# Designing a Minibinder Against Ribonuclease M5

How can a small helical protein grip a surface that mixes greasy and charged side chains? This site on Ribonuclease M5 presents leucine and isoleucine alongside histidine, glutamine and lysine, so a binder must cover nonpolar patches without stranding polar groups. All structures and binding outcomes here are computed predictions, with no affinity measurements behind them.

Target sequence: MKKIKEVIVVEGKDDTKRLALAVDADTLETNGSAISEATLAQIKTLQASRGVIVFTDPDFSGERIRKTISAAVPGVKHAFLPRKAGVPTKAGGSLGVEHASPAAIQTALAHLYTEQIDEPQQLISHHDLIAAGLLAGPTARQRREQLGERLGIGYVNGKQLPKRLQLFQIQPADFWAAVDQLTTEEK

Starting binder: MNWEEYVEKFEEAYRRNDRAYNELLRFEQQGDPEGIEEGERAKEEADRRFDELEEELAEWLERERRRRQ

This is the structural model for those sequences.
Amino acid sequence: MKKIKEVIVVEGKDDTKRLALAVDADTLETNGSAISEATLAQIKTLQASRGVIVFTDPDFSGERIRKTISAAVPGVKHAFLPRKAGVPTKAGGSLGVEHASPAAIQTALAHLYTEQIDEPQQLISHHDLIAAGLLAGPTARQRREQLGERLGIGYVNGKQLPKRLQLFQIQPADFWAAVDQLTTEEK
Amino acid sequence: MNWEEYVEKFEEAYRRNDRAYNELLRFEQQGDPEGIEEGERAKEEADRRFDELEEELAEWLERERRRRQ
Repeated sequence: MKKIKEVIVVEGKDDTKRLALAVDADTLETNGSAISEATLAQIKTLQASRGVIVFTDPDFSGERIRKTISAAVPGVKHAFLPRKAGVPTKAGGSLGVEHASPAAIQTALAHLYTEQIDEPQQLISHHDLIAAGLLAGPTARQRREQLGERLGIGYVNGKQLPKRLQLFQIQPADFWAAVDQLTTEEK
Repeated sequence: MNWEEYVEKFEEAYRRNDRAYNELLRFEQQGDPEGIEEGERAKEEADRRFDELEEELAEWLERERRRRQ
């Protein structure tokens, strides 16, 4: 296993134990979504010296952690645990990194995003999201799942989708190329 | 209501959700428990209104689909 230079921020010790099966990396644990000022200061220091990767659960708690760190520490990198690839982990899996296979963790850590530090522009309009069938109707959830997988940004619900796309500056050409590849199960 | 009206309503709903979430995050960073409680209520209301709008659009789409049969 290659040593990862960056420190990986995770939610707890079980995540650290699971990552150790997949990669050789140092971790920092937030121990919940209410991240202390002391922990944020540690993350700032680590970002300046080694770099930081935020790797949290694909749920509300993990999203809160990610946003809190991003607001406080510009330039951190992000890894997202992918969910959909025909693997039954979605049906028998859990909400946590602690349950992900070593291969899934390695894949997620191979596809890192850096948050745009500038005041990000909205590049994908709300009209685009509705027109792409991503916000409402019987296939919207399925389409969002596929879109998140193709763009490597993880699953997002409709409320979070525009902000996720904006925050990571997904370009319209890449967005529409991904949308064009989505499958529709409707007759 | 028509398609353009739904787009406008979703734009407003996203703005309300974003504002509520950002205010809640600020209260959490400041450690203001009264602000956190109030901010959580505002976020829940914004989420509820968003969910209602999603259901309205889904129902409208279903009616449009049935009309074409």

Each candidate adds mutations to the baseline, the best design so far, and is compared with it. Residues belong to the 69-residue binder unless marked as the target's.

## Y14Q, N22Y, D47W

On helix 1, Y14 packs against target H126, L135, K159 and P162 and hydrogen-bonds to the target's G158 backbone, while N22 grazes target K163. On helix 2, D47 contacts target K159.

The predicted effect is strongly negative, and no reliable pose emerges. Bulky tryptophan may suit a lysine neighbor less well than aspartate does, but the mutations cannot be separated.

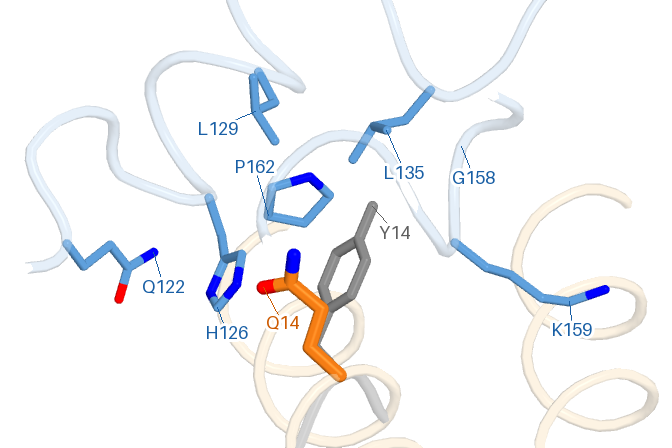
Y14Q overlaid on the baseline pose near target H126 and P162, with the old side chain gray, the new one orange and target residues blue. Only one of the repeated predictions is pictured each time, with dashes for its possible hydrogen bonds; the text goes by what most predictions agree on, which may be fewer bonds.

## Y14F, E54L

Y14 loses its hydroxyl near target G158, and helix 2's E54, which brushes target L135 and A136, becomes nonpolar.

This pair has a negative predicted effect. Its placement is uncertain, leaving no contacts to explain why.

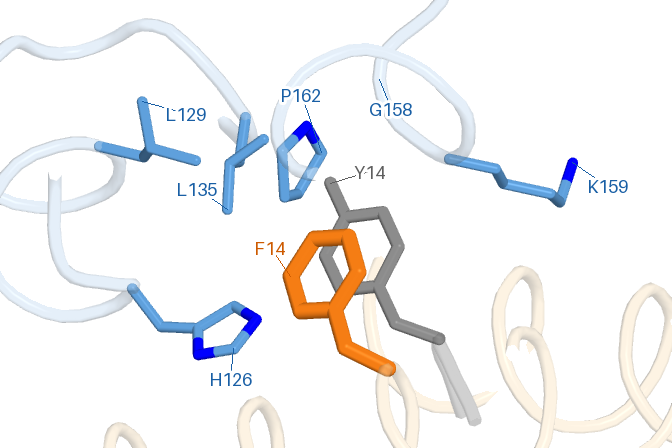
Y14F beside target H126, G158 and P162.

## V7Y, E11N, L57W

Helix 1's V7 and E11 rest on target H127 and H126, respectively. Helix 2's L57 meets target I130 and A136.

Binding is predicted to suffer greatly, with no dependable pose. The larger rings could crowd the interface.

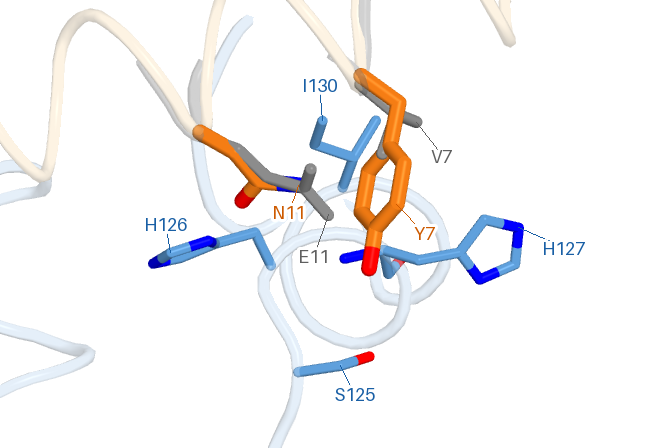
V7Y and E11N overlaid on the baseline pose near target H126 and H127.

## V7A, Y14F

V7 shrinks beside target H127, and Y14 gives up the hydroxyl near target G158.

The predicted effect is neutral, so the baseline stays. A7 still reaches target H127, F14 preserves the tyrosine's packing, and E54 settles against target A136. The lost hydrogen bond appears dispensable here.

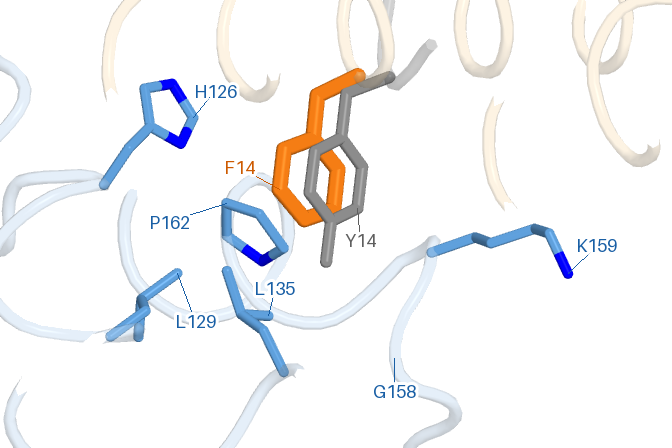
Y14F among target H126, L135 and P162.

## E11D, F50I, A58I

E11 contacts target H126. On helix 2, F50 lies against target G158 and K159, and A58 skims target A136 and G137.

A large negative effect is predicted, and docking is uncertain. Isoleucine may replace the flat ring poorly, or overfill alanine's space.

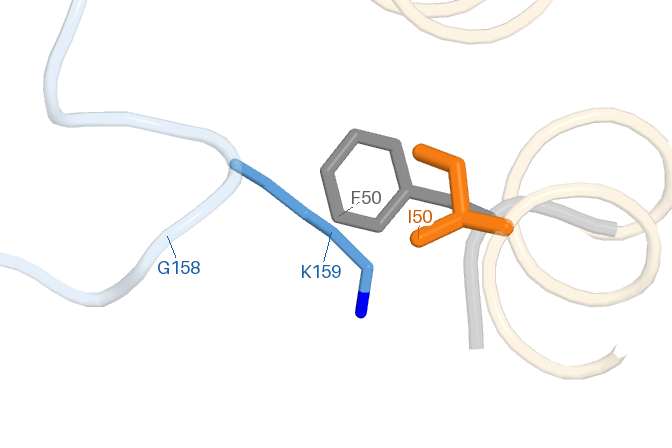
F50I overlaid on the baseline pose beside target G158 and K159.

## F10S, L24I, L57I, L61W

Helix 1's F10 covers target I130 and L135, while L24 has no steady partner. L57 meets target I130 and A136, and nearby L61 grazes the latter.

The predicted effect is sharply negative, without a trustworthy pose. Small, polar serine plausibly leaves the greasy patch uncovered, though the other mutations may contribute.

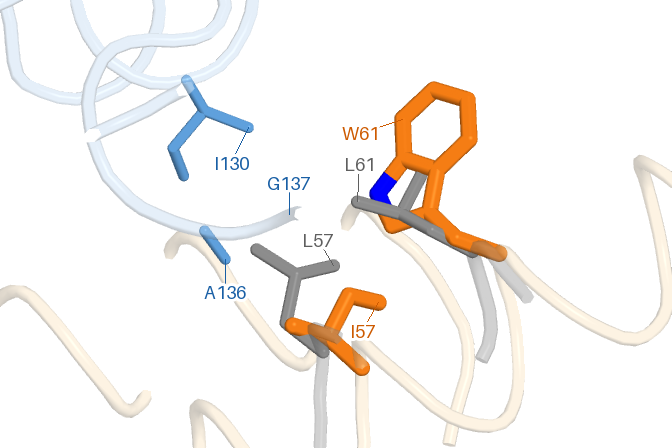
L61W and L57I overlaid on the baseline pose near target I130 and A136.

## F10L, E11D, E54K

F10 packs on target I130 and L135, E11 lies against target H126, and E54 brushes target L135 and A136.

Predicted binding is essentially unchanged, and nothing carries forward. L10 keeps only target I130, and V7 loses target H127. However, D11 hydrogen-bonds to target H126 and K54 packs on target L135 and A136, so gains may offset losses.

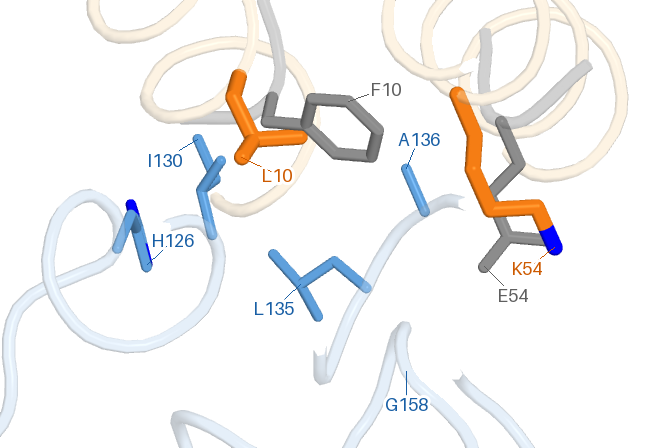
F10L and E54K near target I130, L135 and A136.

## Y14W, Y21H, L57V

Y14 sits between target H126 and P162, helix 1's Y21 leans on target K67, and L57 contacts target I130 and A136.

The effect on predicted binding is negative, with no convincing pose. Tryptophan may be too large, or valine too short.

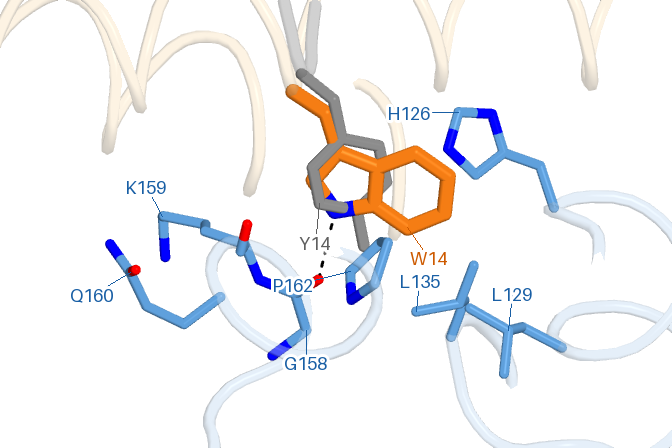
Y14W near target H126, K159 and P162.

## E28M, E54N

Helix 1's E28 forms a salt bridge with target R64, while E54 only skirts target L135 and A136.

Here the predicted effect is heavily negative, and placement is unreliable. Methionine cannot form the salt bridge, which may matter in the starting pose.

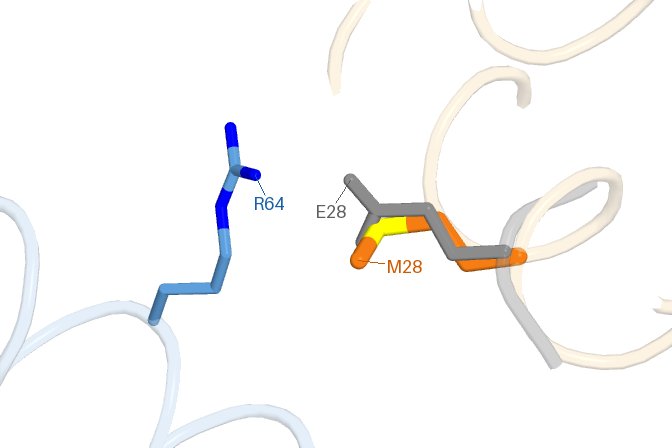
E28M overlaid on the baseline pose beside target R64.

## Y6F, Y14F, F50Y, E54L

Helix 1's Y6 has no steady target contact. Y14 hydrogen-bonds to target G158, F50 packs on target G158 and K159, and E54 grazes target L135 and A136.

The predicted effect is strongly positive, making this the new baseline. The binder shifts: Y50 hydrogen-bonds to target H126, L54 packs on target L135 and K159, and F14 now reaches target Q122, K163 and Q166. F6 just brushes target I130. E11 gains hydrogen bonds to target Q122 and the H126 backbone, while the contacts with target K67 and R64 disappear.

Y14F and E54L fared worse as a pair, so Y6F, F50Y or both seem to make the difference. Y50's new hydrogen bond offers a plausible explanation.

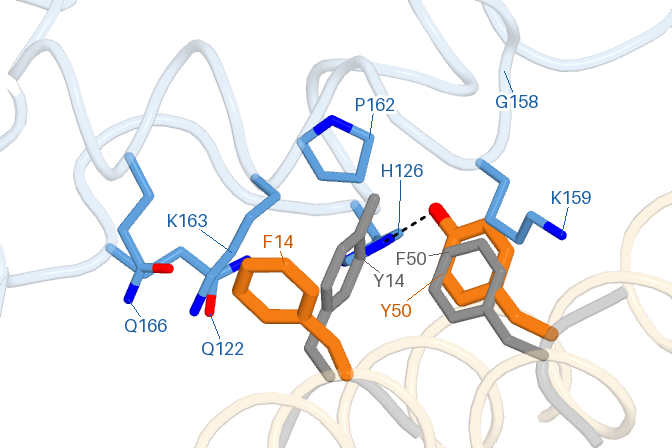
Y14F and F50Y near target H126, K159 and P162, with the old binder overlaid on the new pose.

## Y50F, D51L, L57V, A58S

Y50 hydrogen-bonds to target H126, and neighboring D51 forms a salt bridge with target K159. L57 packs on target I130 and A136, which A58 also grazes.

Together they have a large negative predicted effect and yield no reliable pose. Removing both the hydroxyl and the carboxylate probably sacrifices useful polar anchors.

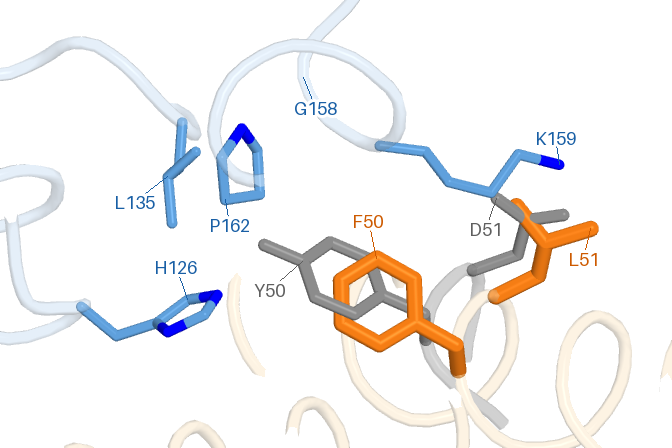
Y50F and D51L overlaid on the baseline pose near target H126 and K159.

## V7Y, E11K, L25M

V7 touches target H127, E11 hydrogen-bonds to target Q122 and H126, and helix 1's L25 skims target I117.

The prediction is strongly negative, with docking unresolved. Lysine cannot accept hydrogen bonds as glutamate does, and tyrosine at position 7 may again be too bulky.

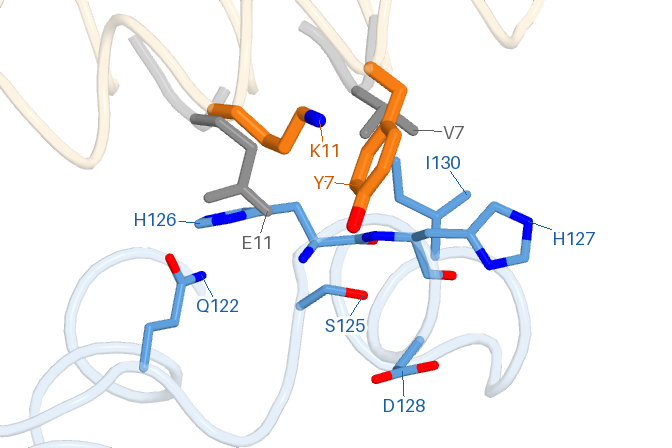
E11K and V7Y overlaid on the baseline pose near target Q122, H126 and H127.

## F10K, F14E

F10 covers target H126, I130 and L135. F14 spans target Q122, H126, P162, K163 and Q166.

The predicted effect is severely negative, and no credible pose results. Burying charges where these rings sat is likely costly.

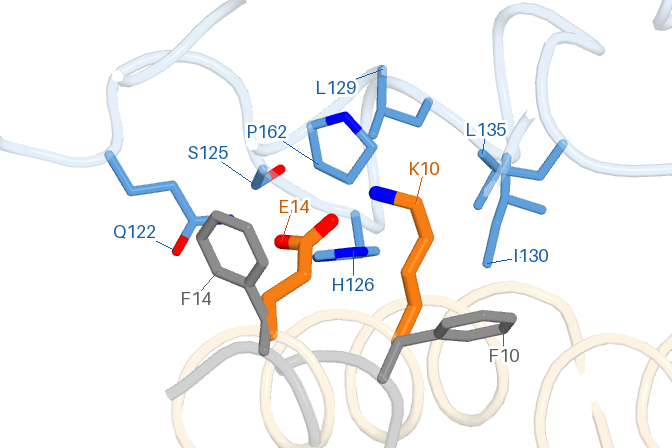
F14E and F10K overlaid on the baseline pose near target H126, I130 and P162.

## D18L, E23D

On helix 1, D18 forms a salt bridge with target K163, whereas E23 has no steady target contact.

A positive effect is predicted, and both mutations join the baseline. L18 packs on target K163 and L167, while D23 stays out of contact. Y21 gains a hydrogen bond to target E115, and L25 packs on target A71 and I117. Nonpolar contact with leucine and lysine's hydrocarbon stem seems to outweigh the salt bridge.

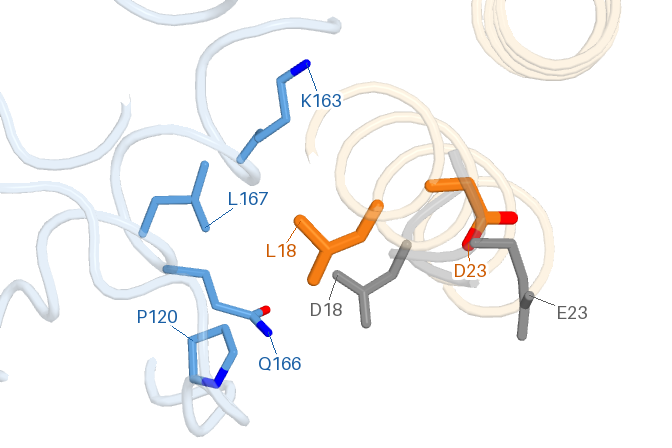
D18L and E23D, with target K163, Q166 and L167 drawn.

## F14Q, E38R, G39A

F14 packs against target Q122, H126, P162, K163 and Q166. Helix 2's E38 and G39 lack steady target contacts.

The predicted effect is positive, and all three mutations are kept. Q14 hydrogen-bonds to target H126, Q166 and the P162 backbone, suggesting that a neutral amide suits these polar surroundings. V7 also gains target H126, and L18 target Q166. R38 and A39 remain out of contact, though alanine may stabilize the helix.

Glutamine also appeared in the first candidate, with different companions and a baseline posed differently, so its value probably depends on context.

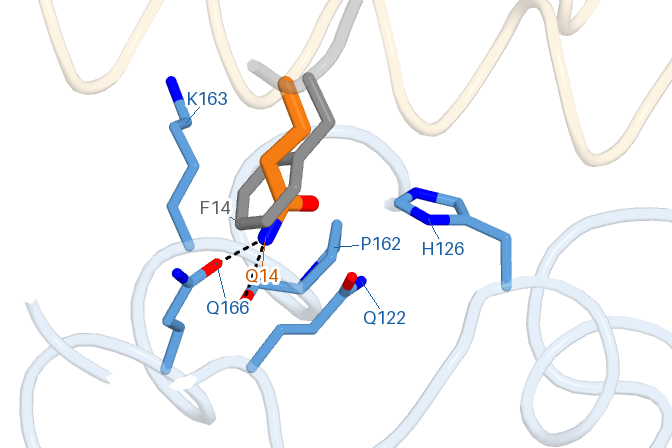
F14Q among target H126, P162 and Q166.

## What this target asks of a binder

The best design overall is predicted to bind far better than the start, with a confidently modelled interface.

Final binder: MNWEEFVEKFEEAQRRNLRAYNDLLRFEQQGDPEGIERAERAKEEADRRYDELLEELAEWLERERRRRQ

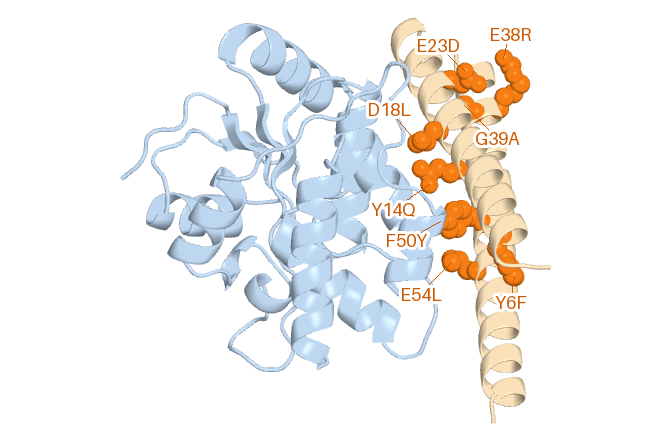
The final complex, with the target pale blue, the binder pale orange and side chains that differ from the start as orange spheres.

The predictions favor hydrogen-bonding side chains around target H126, supplied by E11, Q14 and Y50. Beside them, W3, F10, L54 and L57 provide nonpolar cover for the target's I130, A131, L135 and A136 patch. Leucine at 18 suits target L167, Y21 and L25 extend the interface to target I117, and acidic D47 and D51 pair with target K163 and K159.

The models argue against tyrosine at 7, serine or lysine at 10, lysine at 11, glutamate or tryptophan at 14, and replacing L57. These warnings are tentative, because each mutation was tested alongside others.